The starting design was a 125-residue nanobody set against the THUMP domain of ribosomal RNA large subunit methyltransferase K/L from Psychromonas ingrahamii. All structures and binding outcomes here were computed, and none was measured.

Target: QGYKVCLWSRFASRVLLKLSEFKVLDSMDLYLGCSNIPWETHFDVDKTFSIDFSGTNDEIRNTQFGALKIKDAIVDRFRKHFDERPNVQKRDADIRFNGRLWKDKATIYLDL

Starting nanobody: QVQLVESGGGLVQAGGSLRLSCAASGSIFNINNMGWYRQAPGKQRELVAAIFRSGGTTYADSVKGRFTISRGNAKNTVYLQMNSLSVEDTAVYYCAALALAPDPNPAIVTFELYWGQGTQVTVSS

Folding the sequences together gives this model.
């Protein structure tokens, strides 16, 4: 609901909201950078989410591993703030996130 | 790259009015729309009103008919006129701007959301 103003593009196949970008050399950088995102302002803990991750670098060689690190950052932040965690759902999740890794930069998006 | 400065918040009696202002600076040519969100204690931030580049507006159901969003002459300032205020309108009000960000894939439209610091509106009974 809070992002209804983003729905006016009728010519794009995808509409993304950039949440953050930060330098990433290894998986700890990805986790820590994502931990700084205020995920709880974007969705409620009772909603399901999914993560699509693309790109690799010398230290993060597997896109599934990149997605896992983002998932860990989300779950850990919700546990820290609410003592609860949202559930992952691969298909038809309530909220979809996208991560892109290119060279030493990760960019995190909310899929609108 | 876009900075937003709110003003106009304060304490007001129920039934009263306030006018919030938000001035944008920086890379303002990319702004697709601007709006106001609010957050009461213990609640999620919710959209209150938005105004598009085209001049189109949208409002939360809870404020329709009482609040009016408008754009200033310079087009980089938006206003929220809030009338008939009640205790339920008490919140921190945030100006927000949704700006187009470049994406190398022309089929993907990417936005970046900018926030102001917020201004407190308190409605006393």
């Amino acid at each position: 609901q809070g992002y209804k103003v983003c729905l006016w593009s009728r010519f794009a196949s995808r509409v993304l909201l950039k949440l953050s970008e930060f330098k990433v050399l290894d998986s700890m950088d990805l986790y820590l950078g994502c931990s700084n995102i205020p995920w709880e302002t974007h969705f409620d803990v009772d909603k399901t989410f999914s993560i699509d991750f693309s790109g690799t670098n010398d230290e993060i060689r597997n896109t599934q591993f990149g997605a896992l690190k983002i998932k860990d950052a989300i779950v850990d932040r919700f546990r820290k703030h609410f003592d609860e965690r949202p559930n992952v759902q691969k298909r038809d999740a309530d909220i979809r996130f996208n991560g892109r890794l290119w060279k030493d930069k990760a960019t995190i998006y909310l899929d609108l | 790259q876009v900075q937003l400065v709110e003003s106009g918040g304060g304490l007001v009696q129920a039934g009263g009015s306030l006018r919030l202002s938000c001035a944008a600076s920086g890379s303002i040519f990319n702004i697709n729309n601007m709006g106001w969100y609010r957050q009461a204690p213990g609640k999620q931030r919710e959209l209150v009103a938005a105004i598009f580049r085209s001049g189109g507006t949208t409002y939360a159901d809870s404020v329709k008919g009482r609040f009016t969003i408008s754009r200033g002459n310079a087009k980089n300032t938006v206003y929220l006129q809030m009338n008939s205020l009640s205790v339920e309108d008490t919140a921190v009000y945030y100006c927000a701007a949704l700006a187009l960000a470049p994406d190398p894939n022309p089929a993907i439209v990417t936005f970046e959301l900018y926030w102001g610091q917020g201004t407190q509106v308190t409605v006393s009974s």

Numbering is sequential along each chain and follows no antibody scheme. The binder's CDR3 lay along a target strand, with A107, V109 and F111 hydrogen-bonding to the backbone of target S13, R14, L16 and K18. Binder D103 and E112 formed salt bridges with target R100 and K18, respectively. In CDR2, F52 rested against target V5 and W8. Each candidate was made from the best design so far, called the parent, and compared with it.

I108V, in CDR3, left predicted affinity about the same, and the parent stayed. Valine reached target R14 and L16 just as isoleucine had, suggesting that the extra carbon added little.

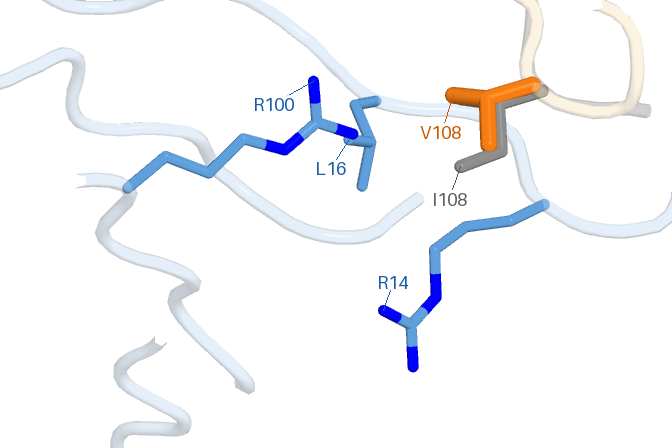
I108V beside target R14, L16 and R100, with the old side chain gray, the new one orange and target residues blue. Throughout, dashed lines are the polar contacts of just the one model drawn; only those that persist from model to model count as bonds in the text.

With N33F, in CDR1, predicted affinity fell. Asparagine had only grazed target V5, and the candidate could not be placed reliably on the target, so no contact explained the loss. It was dropped.

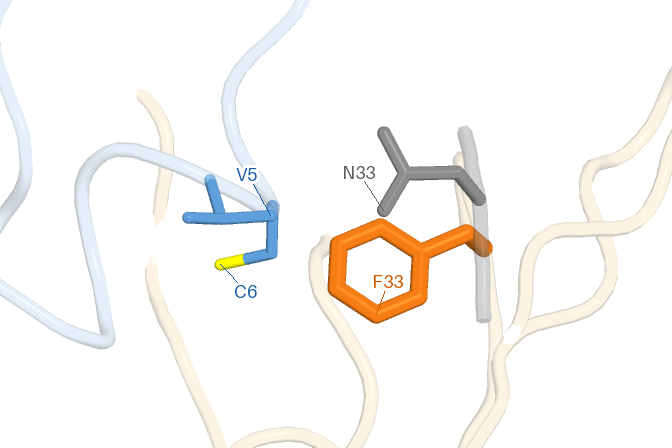
N33F near target V5 and C6.

T110I, in CDR3, raised predicted affinity and was carried forward. Threonine had touched target Y109, while isoleucine reached both Y109 and L16. A larger, nonpolar side chain probably covered this hydrophobic patch better.

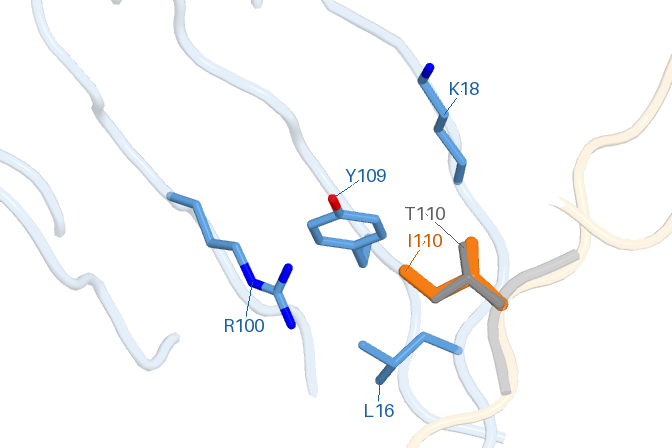
T110I among target L16, K18, R100 and Y109.

N32H+I108V made no clear difference to predicted affinity and was not kept. In CDR1, histidine found no stable partner where asparagine had brushed target K4 and W8. At binder position 108, a firm contact with target L16 gave way to glancing ones. The binder shifted, bringing framework Q44 against target E40 and F82 but taking its I110 off target L16.

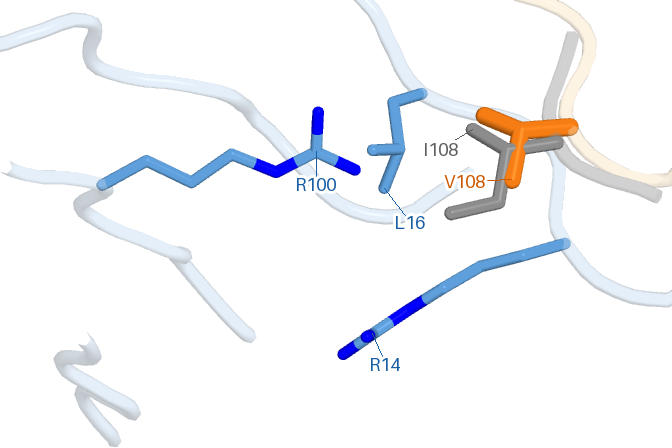
The I108V substitution of this pair, with target R14, L16 and R100.

Predicted affinity rose with D103T, in CDR3, and this candidate became the parent. The salt bridge to target R100 disappeared, and threonine made no lasting contact. Elsewhere, binder Q44 settled against target E40 and F82 and hydrogen-bonded to the backbone of F43. The salt bridge was apparently dispensable, though the local contacts did not explain the gain.

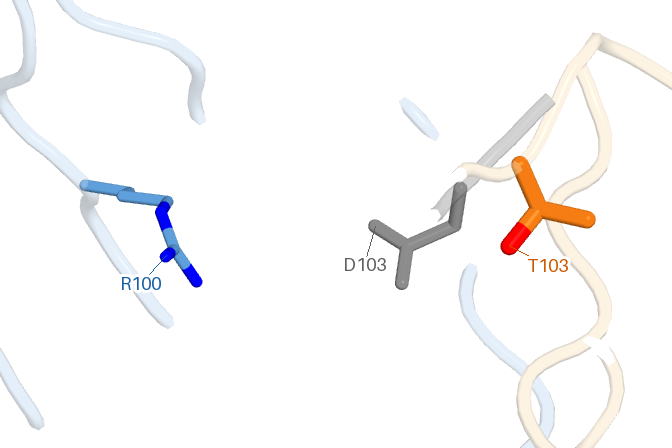
D103T beside target R100.

T58V+V109L lowered predicted affinity and was discarded. Position 58, in CDR2, stayed at the margin, skimming target V5 instead of K4. In CDR3, leucine preserved the backbone bonds and the contact with target A12 but exchanged V15 for W8. Valine's branched, strand-favoring shape may have suited this site better, although neither substitution was tested alone.

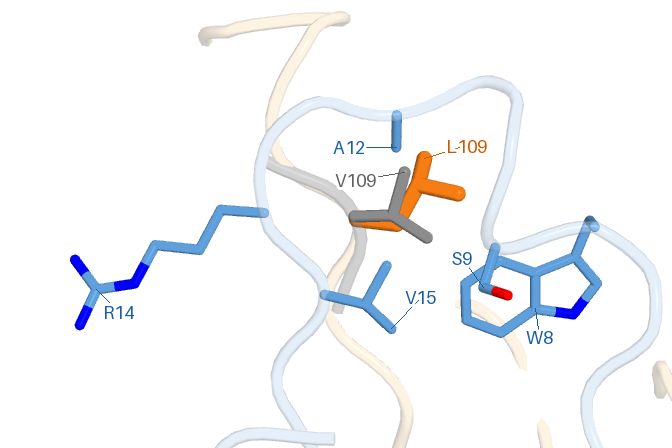
V109L among target W8, S9, A12, R14 and V15.

N33V brought a fall in predicted affinity, so asparagine stayed. Valine pressed more firmly on target V5, but binder Q44 lost target E40, F43 and F82 while gaining a hydrogen bond to target D44. Since phenylalanine had also fared poorly, binder position 33 seemed to prefer a polar side chain.

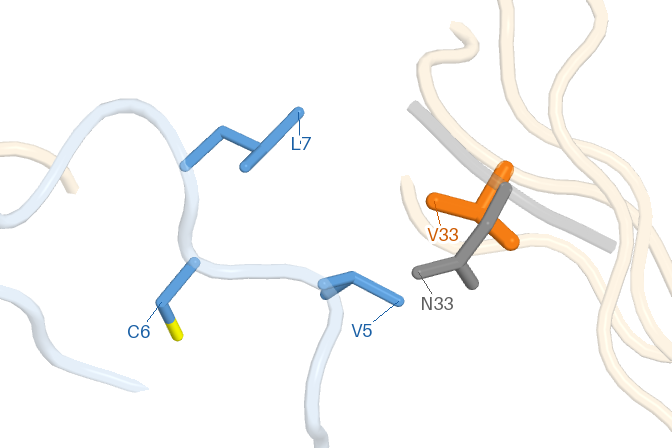
N33V near target V5, C6 and L7.

With N32K, predicted affinity fell, and the parent was retained. Neither asparagine nor lysine engaged the target steadily. Binder N33 and L47 gained contacts around target C6, while binder Q44 left target F82. These changes offered no clear reason for the fall.

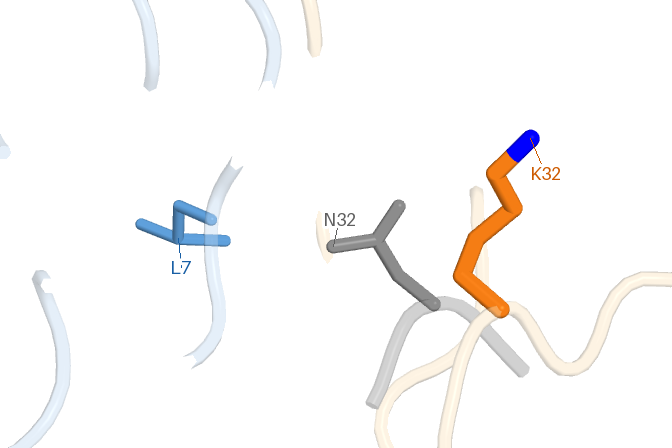
N32K near target L7.

F111W, in CDR3, sent predicted affinity sharply down and was rejected. The backbone bonds to target L16 and K18 survived, but the larger ring lay against C6 and L17 instead of V15. Binder Q44 also lost its hold on target E40 and F43. Tryptophan was probably too bulky for the space beside the paired strands.

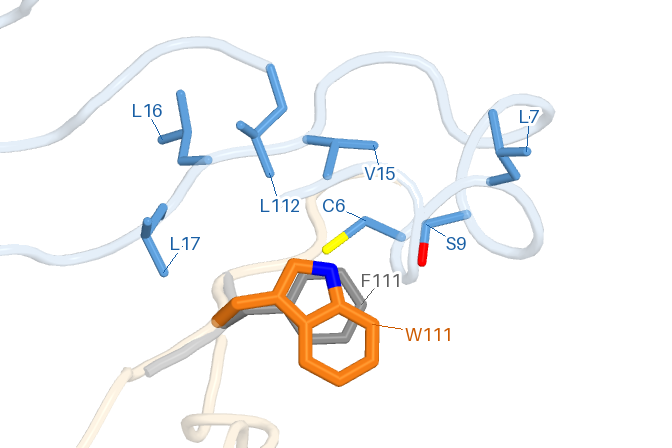
F111W with target C6, V15, L16, L17 and their neighbors.

Predicted affinity held level with L98F, in CDR3, and leucine was kept. It had only brushed target V5 and L17, whereas phenylalanine met Y3, C6, L7 and L17. Binder Q44 meanwhile lost target E40 and F82, so gains in one place may have been offset in another.

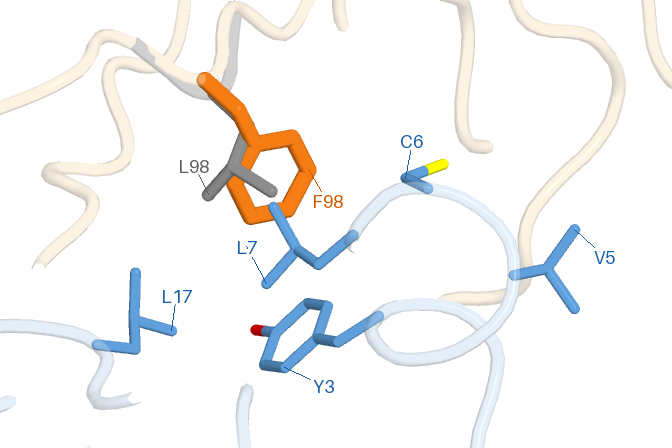
L98F among target Y3, V5, C6, L7 and L17.

N30S, in CDR1, left predicted affinity essentially unchanged and was not adopted. Neither side chain had a stable target contact, which fitted a position outside the interface.

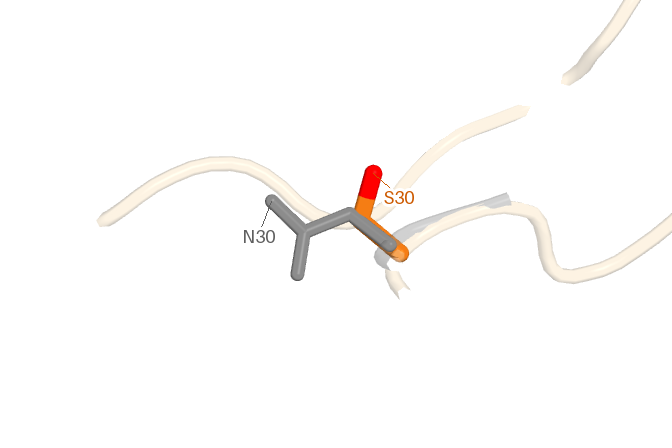
N30S, with no target residue close enough to be drawn.

For A107G, in CDR3, predicted affinity was about that of the parent, which stayed. Glycine made the same hydrogen bonds to target S13 and R14 as alanine. These came from the binder's backbone, so the methyl group appeared to matter little.

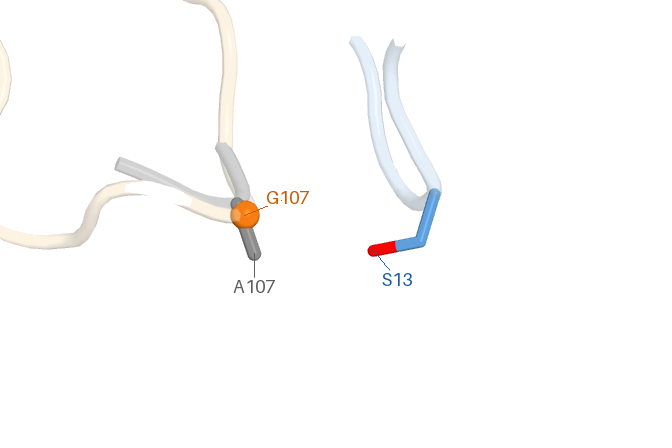
A107G beside target S13.

N32Y did not appreciably move predicted affinity and was set aside. Unlike asparagine, tyrosine reached target C6 and R10 and hydrogen-bonded to the C6 backbone. Binder Q44 let go of target E40 and F43, possibly cancelling the benefit.

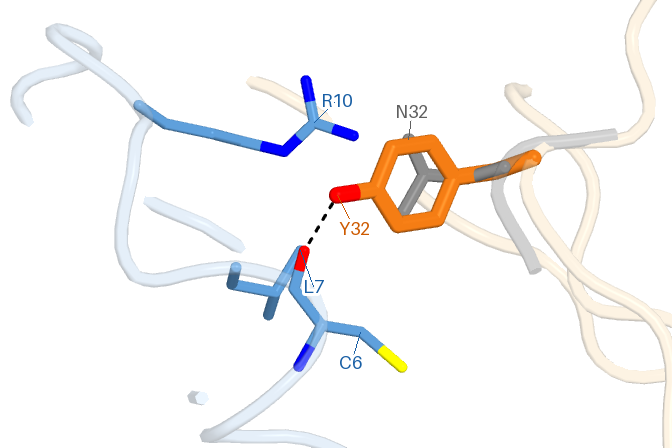
N32Y near target C6, L7 and R10.

With F52Y+F111V, predicted affinity rose, and both substitutions entered the parent. Binder F52 had by then only skimmed target K4, V5 and C6. Tyrosine lay against L7 and R10 and hydrogen-bonded to S9. At binder position 111, valine kept the backbone bonds and target V15 while adding F11 and L17. The binder shifted, its Q44 leaving target E40 and F43 as its N33 and T57 formed hydrogen bonds with target L7 and R10, respectively. The smaller valine may have allowed a closer fit that tyrosine secured, but their contributions could not be separated.

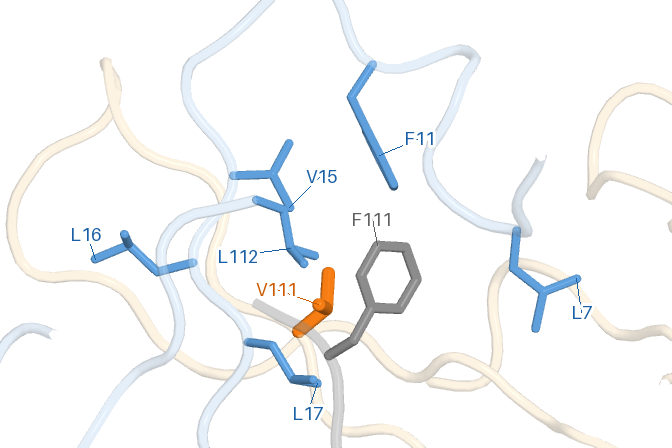
F111V among target L7, F11, V15, L16, L17 and L112.

Y52L+V111F lowered predicted affinity and was not kept. Leucine touched target C6 and lacked tyrosine's hydrogen bond to S9. The restored phenylalanine met target L7 and V15 but gave up F11 and L17. The binder moved again, and its T57 lost the bond to target R10. This supported the value of Y52 and V111 together without isolating either.

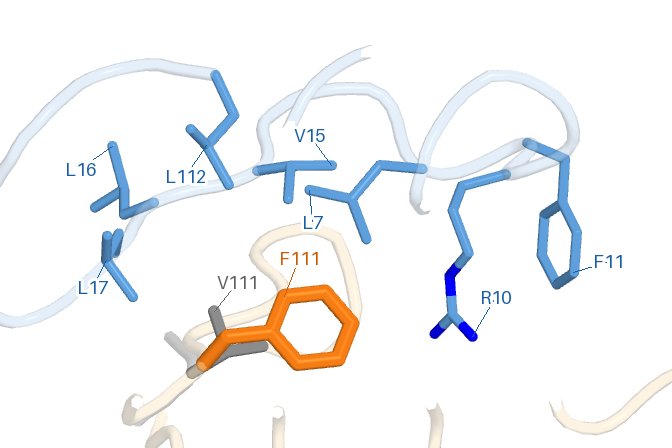
V111F with target L7, F11, V15, L17 and their neighbors.

Predicted affinity fell with A50Y+Y52S, both in CDR2, and the parent stood. Where alanine had grazed target L7, tyrosine contacted C6 and L7 and bonded to the C6 backbone. Serine, however, barely reached target S9, and in the shifted pose binder L47, T57 and L98 lost contacts. A ring at position 50 apparently could not replace the one at 52.

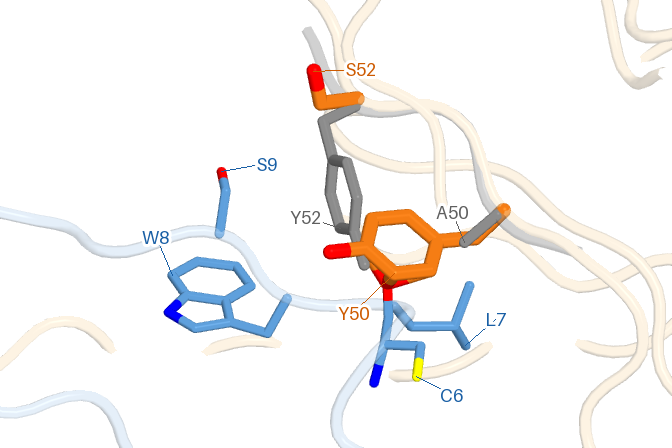
A50Y+Y52S near target C6, L7, W8 and S9, with the old binder laid onto the new pose.

P104Y, in CDR3, raised predicted affinity and was kept. Proline had made only light contact with target R100, while tyrosine lay against both R100 and Y109. Its broad ring plausibly suited the flat charged group of arginine and the nearby aromatic side chain.

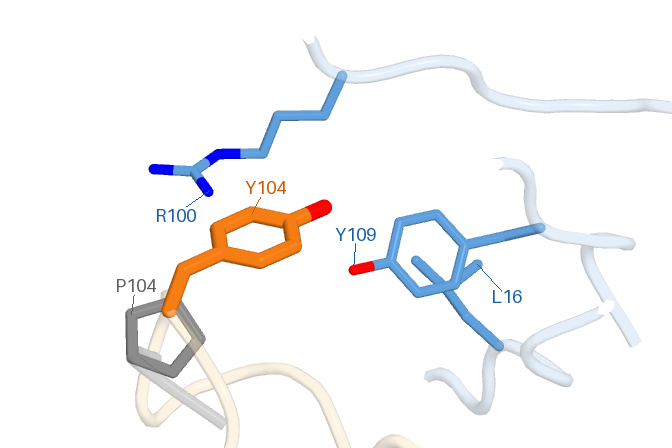
P104Y beside target L16, R100 and Y109.

The best design overall was F52Y+D103T+P104Y+T110I+F111V. Its predicted affinity was far above that of the start, and its interface was modelled with confidence.

Final nanobody: QVQLVESGGGLVQAGGSLRLSCAASGSIFNINNMGWYRQAPGKQRELVAAIYRSGGTTYADSVKGRFTISRGNAKNTVYLQMNSLSVEDTAVYYCAALALAPTYNPAIVIVELYWGQGTQVTVSS

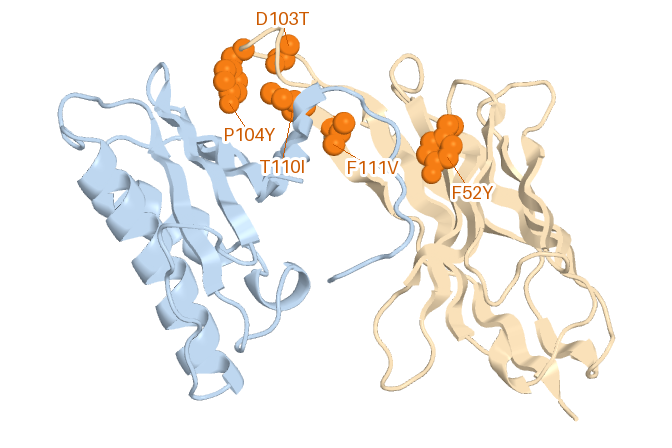
The whole final complex, with the target pale blue, the binder pale orange and the side chains that differ from the start as orange spheres.

The predictions favored a CDR3 that paired backbone to backbone with target R14, L16 and K18 through binder positions 109 and 111. Both carried compact valines facing target F11, although the case for each rested partly on paired substitutions. Binder L98 and L100 covered the same hydrophobic area. Isoleucine at binder 110 and tyrosine at 104, each beneficial alone, met target Y109, with the tyrosine also covering target R100. Binder 108 accepted isoleucine or valine against target L16, and binder E112, never varied, retained its salt bridge to target K18.

Along target V5 to R10, the favored binder offered a polar N33, a hydrophobic L47, the backbone of T57 and a ring able to hydrogen-bond at 52. The predictions argued against hydrophobic residues at binder 33, lysine at 32 and especially tryptophan at 111, and less certainly against leucine at 109 or a smaller side chain at 52. They did not require an acid at binder 103, and they did not reliably reward new contacts that came at the expense of existing ones.